Side-chain swaps in a minibinder for a Gcp-like domain

The target is the Gcp-like domain-containing protein from Candidatus Magasanikbacteria.

Target sequence: MFLVIDSSAPDQVNLSLWLNTVWVHGYFLASAPLLVSIDKFLKQQQKTVADLKGVVVVVGRGRFTATRVATTVANTLAYVLNITVIAVTEIDWEKLPEQIRSAPTNQYASALYSGEAHIGRKK

Starting binder: MSRRLERAFDRFLREVERFRRRRGRKPEEGPEYVASLLRALVDEVFEEEEWDEGIARNLEDLIELLEEAYRRR

Predicted structure:
């Protein structure tokens, strides 16, 4: 089960959940705390954050502030749950499940996609 | 967002990345450290001339999530 966080729209957060073979989508007010919206969305599917095996965050499209909050939330969840985070600039709903499955397990989303070249190495 | 706050978020990301470079590190091994990084971010948010309550709420909710997760372990 994978969660997708898309905060690129100014007034809403789009959350999506990959449930083995299907996508489920939910829309939440951008003014609501993101973790509250995530918890509500997962509860609608009779799930909790403990059921997550990965998180995807959309970067490079929305406001810099919303992107940084979303990446911070995603990276903290990944730390707590010991799961992978993937940053994408575009969602390909057909390819995303395989993209997540093939991702390195030590990957985190970088807020630097919105502003600054990375200095570090992959490893 | 000011450039100071942008750098604070980028520092947080780098520190969490560095902290987890040991792959498979269990969350309970450093909950106080990650919480302290999040609290430092909250302090930076409140230093903004026009600080955003929504950002502060999101970060504080993360601190609670972290503390709850480790308390149950």
């Amino acid at each position: 089960m994978f969660l997708v966080i898309d905060s690129s729209a100014p007034d809403q957060v789009n959350l999506s959940l990959w449930l083995n073979t299907v996508w489920v989508h939910g829309y939440f007010l951008a003014s609501a705390p993101l973790l509250v919206s995530i918890d509500k969305f997962l509860k609608q599917q009779q799930k909790t954050v403990a059921d997550l095996k990965g998180v995807v965050v959309v970067v490079g499209r929305g406001r810099f502030t919303a992107t940084r909050v979303a990446t911070t939330v995603a990276n903290t969840l990944a730390y707590v749950l010991n799961i992978t985070v993937i940053a994408v600039t575009e969602i390909d709903w057909e390819k995303l499940p395989e993209q997540i499955r093939s991702a390195p397990t030590n990957q985190y989303a970088s807020a630097l996609y919105s502003g600054e070249a990375h200095i570090g190495r992959k490893k | 967002m000011s450039r100071r706050l942008e750098r604070a978020f980028d520092r947080f990301l780098r520190e969490v990345e560095r902290f987890r470079r040991r792959r498979g590190r269990k969350p309970e091994e450093g909950p106080e450290y990650v919480a302290s990084l999040l609290r430092a971010l909250v302090d930076e948010v409140f230093e903004e001339e026009e600080w955003d309550e929504g950002i502060a709420r999101n970060l504080e909710d993360l601190i609670e999530l972290l503390e709850e997760a480790y308390r149950r372990r």

All structures and binding effects described here are predicted by computation, and none is measured.

Problem 1. Does F9->I + R20->N reduce the binder's predicted affinity for the target?

Solution. Yes, sharply, so the starting design remains the parent, meaning the best design so far. Binder F9, in helix 1, rests against target R68 and T72. Binder R20, in the following loop, hydrogen-bonds to target N82, Y108 and the I83 backbone. Both replacements are shorter and may fail to reach these partners, but the variant cannot be placed reliably on the target, and neither swap can be blamed alone.

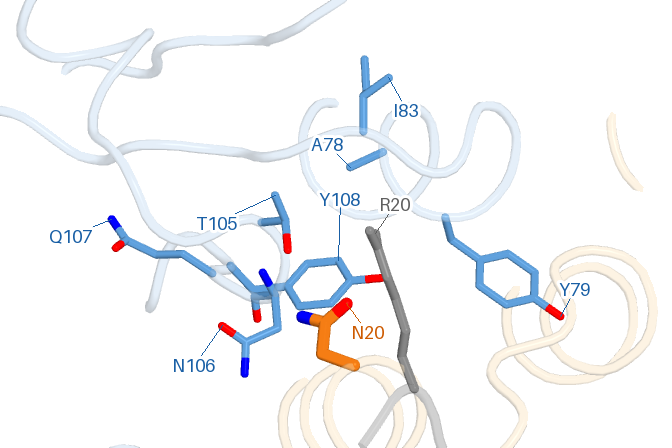
R20->N overlaid on the parent's pose, with the old side chain gray, the new one orange and target residues, including I83 and Y108, blue. Each close-up shows one of several predicted models, with close polar atoms joined by dashes; some don't hold up in repeat predictions, and the text doesn't count them.

Problem 2. Could M1->E + F19->H give the binder a tighter hold on the target?

Solution. No, the predicted hold is far looser, and the parent stays. At the binder's N-terminus, M1 touches target T65, while F19 in helix 1 lies against target Y79. The swaps put more polar groups at both packing sites, a plausible cost, though no dependable structure emerges to confirm it.

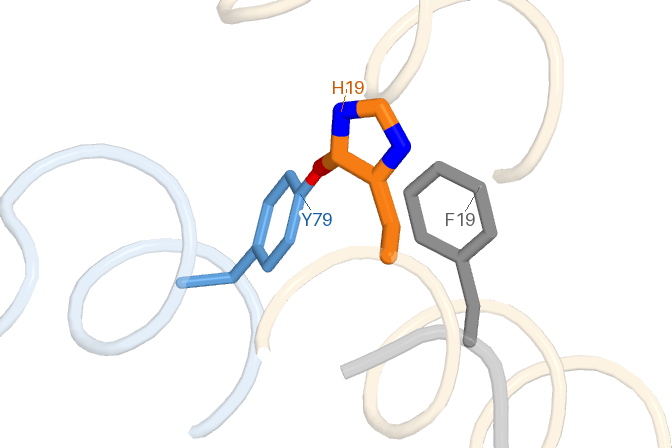
F19->H beside target Y79.

Problem 3. Is the D61->M + A69->V variant a weaker or stronger partner for the target?

Solution. Much weaker, the prediction suggests, and it is set aside. In binder helix 3, D61 only grazes target P33, L35 and V36, and A69 brushes target V80. Extra hydrophobic bulk might seem to suit such neighbours. The variant's position is uncertain, and these faint contacts do not explain the loss.

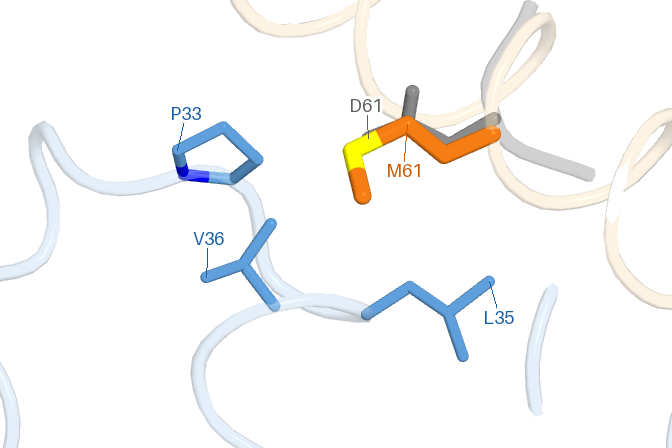
D61->M near target P33, L35 and V36.

Problem 4. Compare the P31->W + Y70->L variant with the parent: which is expected to bind more tightly?

Solution. The parent, which is kept. Binder P31 in helix 2 and Y70 in helix 3 both skim target Y79. A bulky tryptophan in place of proline could disturb the local shape, but without a trustworthy model of the complex, the cause remains open.

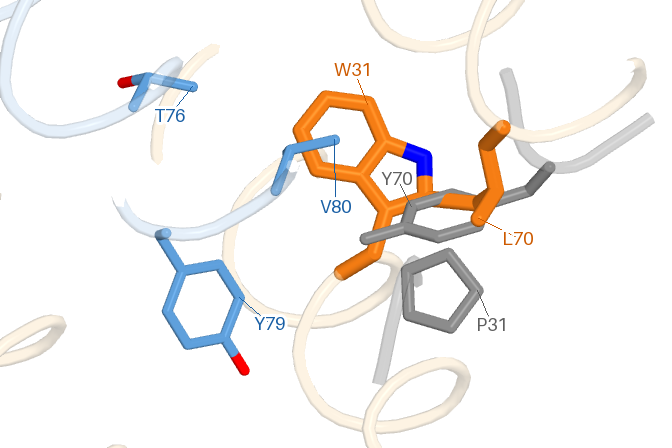
P31->W + Y70->L with target T76, Y79 and V80.

Problem 5. Does K26->L + L65->F reduce the binder's computed affinity?

Solution. No, it raises it, and this variant becomes the parent. In binder helix 3, L65 touches only target L35. F65 keeps that contact and also reaches target V49, L77 and V80, a hydrophobic patch well suited to a large aromatic ring. Binder loop position 26 has no lasting target contact as either lysine or leucine. F65 is therefore the likelier contributor, although this step does not separate the swaps.

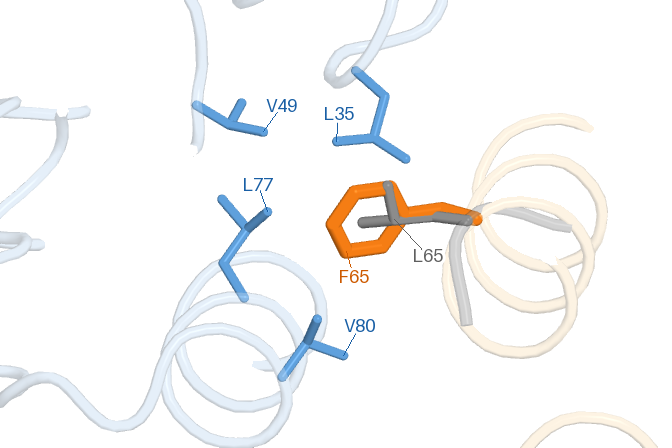
L65->F among target L35, V49, L77 and V80.

Problem 6. Could R20->M + Y70->K tighten the binder's hold?

Solution. No, the modelled hold stays similar, and the parent is retained. Binder R20 hydrogen-bonds to target N82 and Y108 and to the backbone of A78, I83 and T105. M20 loses those bonds but still lies against target Y79 and Y108. In helix 3, K70 gives up the tyrosine's packing with target Y79 and V80. New contacts elsewhere, such as binder P31 with target Y79, may compensate. Exposed hydrogen bonds can also be worth little, since water competes for them.

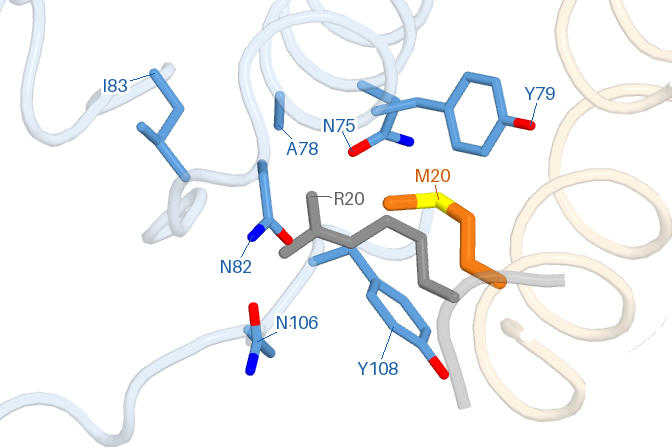
R20->M with target A78, Y79, N82, I83 and Y108.

Problem 7. Is the P27->S + G54->Y variant a weaker or stronger partner?

Solution. Apparently neither, by prediction, so the parent stands. Binder loop position 27 makes no steady contact before or after. In helix 3, Y54 reaches target S31 and V69, where glycine offers no side chain. However, binder F9 comes away from target V69 and T72, so the gain may be cancelled nearby.

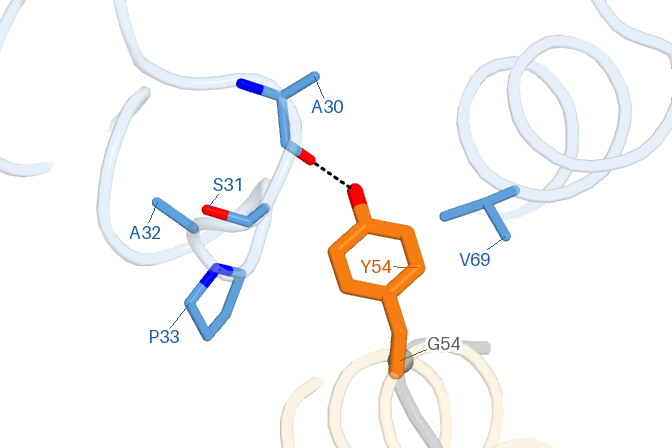
G54->Y near target S31, P33 and V69.

Problem 8. Which binds more tightly in the model, the R20->Y + R57->W variant or the parent?

Solution. The parent does, by a wide margin, and it carries on. The swaps remove binder R20's hydrogen-bonding tip and replace R57, which leans on target P33 from helix 3. Stiff rings may fit poorly where flexible arginines lie, and two positive charges disappear. Both explanations are tentative, as no clear binding arrangement emerges.

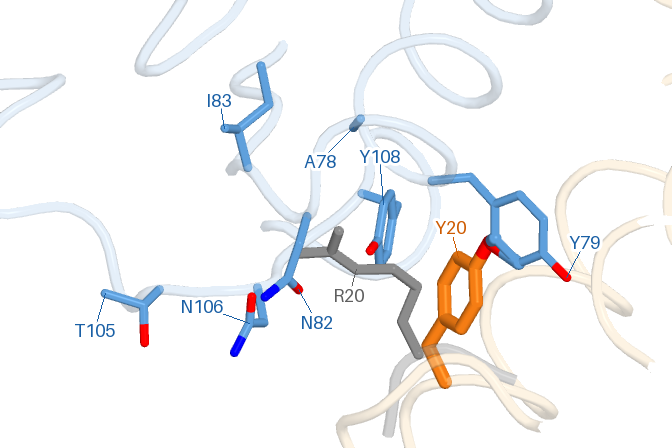
R20->Y with target Y79, N82, I83 and Y108.

Problem 9. Does F12->Y + V34->L lower the predicted affinity?

Solution. No, it increases it, and both swaps pass into the new parent. In binder helix 1, Y12 preserves the ring's contact with target T72, and its added hydroxyl hydrogen-bonds to target T76. In helix 2, binder L34 meets target Y79 as valine does, while binder Y70 loses touch with that ring. Adding a polar bond without sacrificing the ring's packing may explain the gain, though the larger leucine could contribute too.

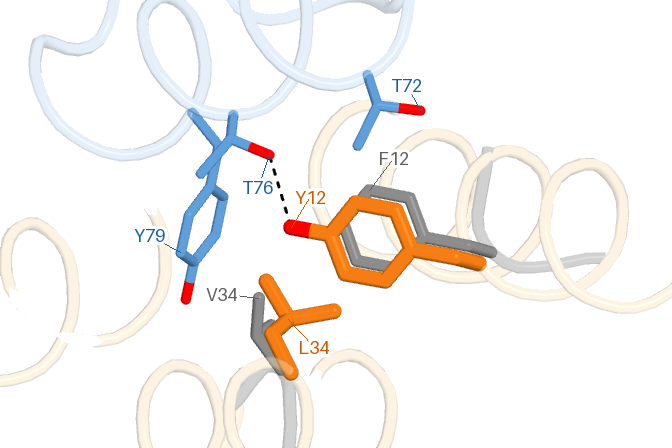
F12->Y + V34->L with target T72, T76 and Y79.

Problem 10. Could F9->T + L34->Q give the binder a firmer grip?

Solution. No, the computed grip is much looser, and both swaps are dropped. In the parent, binder F9 covers target R68 and V69, and binder L34 sits against target Y79. Small threonine and polar glutamine probably supply less hydrophobic packing, though the variant's contacts cannot be assigned with confidence. This result and step 1 suggest that the F9 ring matters, but each includes another swap.

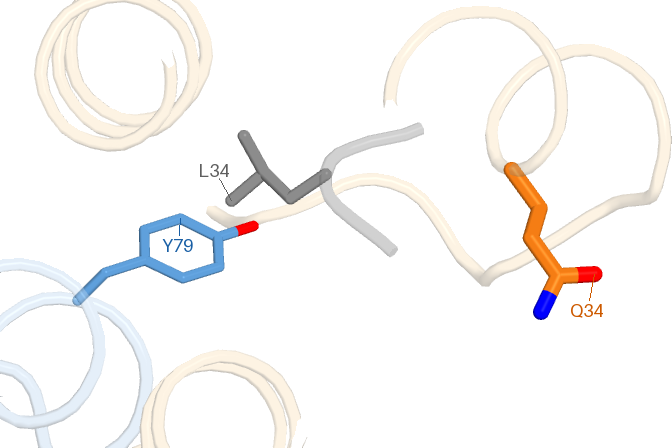
L34->Q overlaid on the parent's pose, beside target Y79.

Problem 11. Does L13->N + E17->V make the binder a weaker or stronger partner?

Solution. Far stronger, it appears from the prediction, and the variant becomes the parent. Both positions lie in binder helix 1. L13 rests on target T71 and N75, whereas N13 hydrogen-bonds to target T72 and N75 and meets S110 through packing and a backbone hydrogen bond. An amide plausibly suits this polar patch better than leucine does. V17 keeps the glutamate's contact with target Y108, without the charge.

Nearby, binder V16 gains packing with target Y79 and Y108, and binder F19 gains a backbone hydrogen bond to Y79, although binder R20 and L62 lose some contacts. The credit belongs to the pair of swaps.

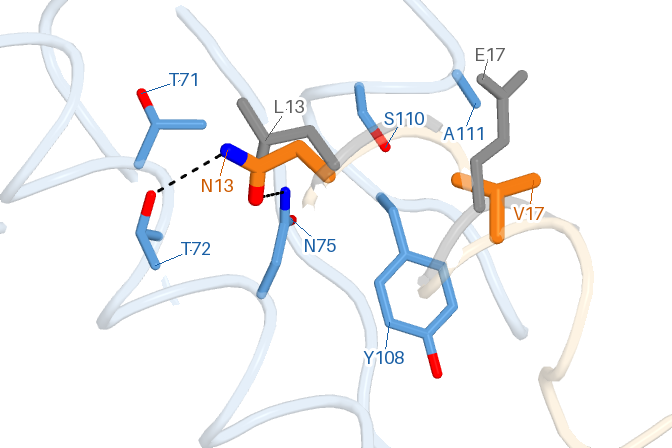
L13->N + E17->V with target T71, T72, N75, Y108 and S110.

Problem 12. Set the V17->R + F19->A variant beside the parent: which binds more tightly?

Solution. The parent is predicted to, and it stays. Binder R17 adds a hydrogen bond to target Y108 while keeping the packing there. Binder A19 touches target Y79 but lacks F19's backbone bond. Binder V16 also leaves target Y108, and binder R21 loses its backbone bond to target N106. These losses may outweigh the new bonds from R17 and from binder R20.

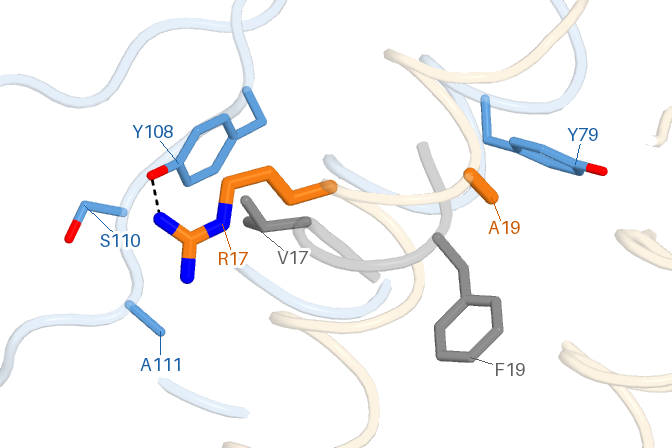
V17->R + F19->A with target Y79, Y108 and S110.

Problem 13. Does R20->H + D61->E reduce the modelled affinity?

Solution. Yes, it does, so the parent is unchanged. Binder R20 now lies against target N106 and Y108, whereas H20 turns to target A78, Y79 and N82, hydrogen-bonding to N82 and the A78 backbone. In helix 3, E61 extends the aspartate's contact with target L35 to P33 and V36. Yet binder V16 loses target Y108, and the backbone bonds of binder F19 and R21 vanish. The cost seems to fall on the neighbours.

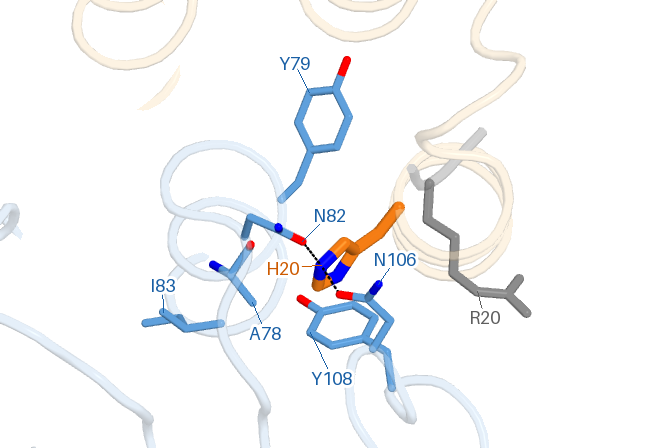
R20->H with target A78, Y79, N82, N106 and Y108.

Problem 14. Could P27->S + E29->R give a tighter hold on the target?

Solution. No, a looser one is predicted, and neither swap is kept. Binder S27, in the loop, just brushes target Y79, which proline does not steadily touch. Position 29 in helix 2 stays out of contact despite its reversed charge. The backbone bonds of binder F19 and R21 again disappear, suggesting an indirect effect on the loop, though the contacts do not show how.

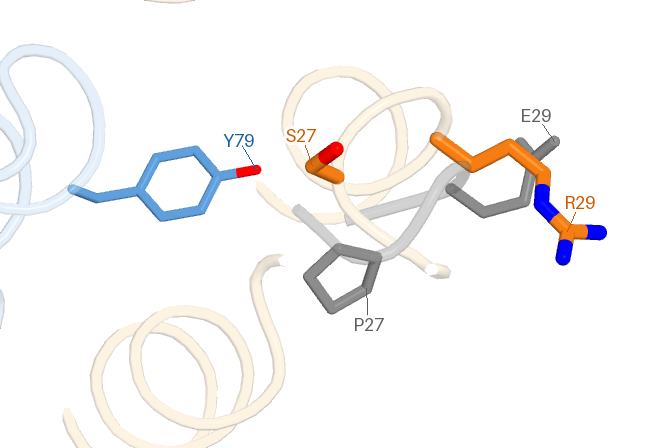
P27->S + E29->R with target Y79.

Problem 15. Is the R20->H + R57->G variant a weaker or stronger partner?

Solution. Weaker, as computed, so the parent remains. Binder H20 again trades target N106 and Y108 for A78, Y79 and N82, with the same losses at binder V16, F19 and R21 as in step 13. G57 gives up the arginine's contact with target P33 and may destabilize helix 3. The repeated pattern casts suspicion on histidine, although it is not tested alone.

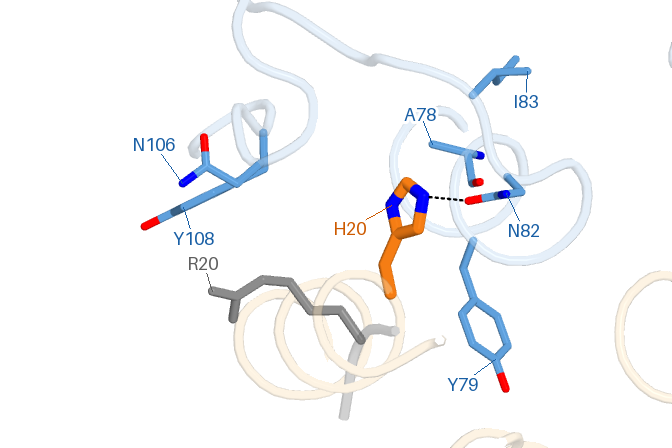
R20->H near target A78, Y79, N82 and Y108.

Problem 16. Between the F19->A + G54->Y variant and the parent, which has the tighter predicted binding?

Solution. The parent does, and it is retained. Binder A19 again replaces a backbone bond to target Y79 with simple packing. Y54, unlike glycine, reaches target S31 and V69, but binder F9 loses target V69 and T72, and binder V16 loses target Y108. Since G54->Y appears in the neutral step 7 and F19->A in the unfavorable step 12, alanine is the likelier culprit.

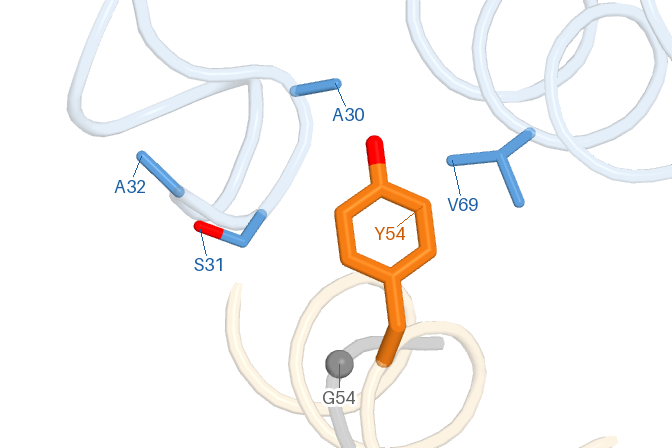
G54->Y with target A30, S31, A32 and V69.

The best design overall comes from step 11 and is predicted to bind far better than the start. It carries F12->Y + L13->N + E17->V + K26->L + V34->L + L65->F.

Final binder: MSRRLERAFDRYNREVVRFRRRRGRLPEEGPEYLASLLRALVDEVFEEEEWDEGIARNLEDLIEFLEEAYRRR

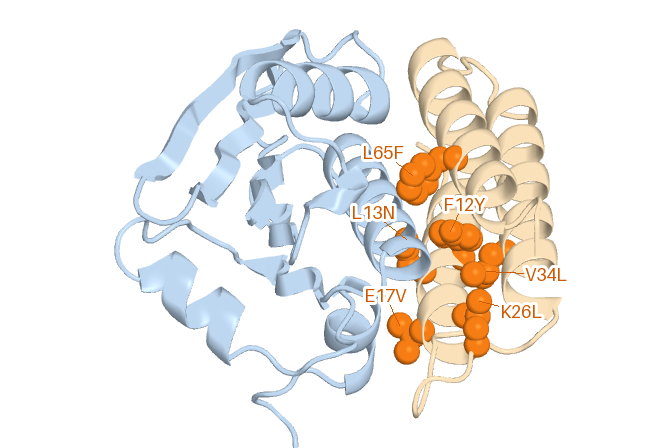
The whole final complex, with the target pale blue, the binder pale orange and side chains that differ from the start as orange spheres.

The predictions favor a binder that matches each patch of this target in kind. In binder helix 3, that means a large hydrophobic ring at 65 for target L35, V49, L77 and V80, beside leucine at 62. In helix 1, it means hydrogen-bonding side chains at 12 and 13: tyrosine for target T76 and asparagine for target T72 and N75. Alongside them, binder F9 supplies aromatic packing and D10 forms a salt bridge with target R68. Target Y79 and Y108 are best met by nonpolar side chains, with valines at binder 16 and 17, phenylalanine at 19 and leucines at 26 and 34.

Because the swaps come in pairs, the cautions are inferences. The predictions disfavor removing the binder's phenylalanines at 9 and 19, making 34 polar, or replacing R20 with asparagine, tyrosine or histidine, although methionine is tolerated in an earlier parent. They also disfavor extra contacts that come at the expense of binder V16's packing against target Y108, or of the backbone bonds from binder F19 and R21 to target Y79 and N106.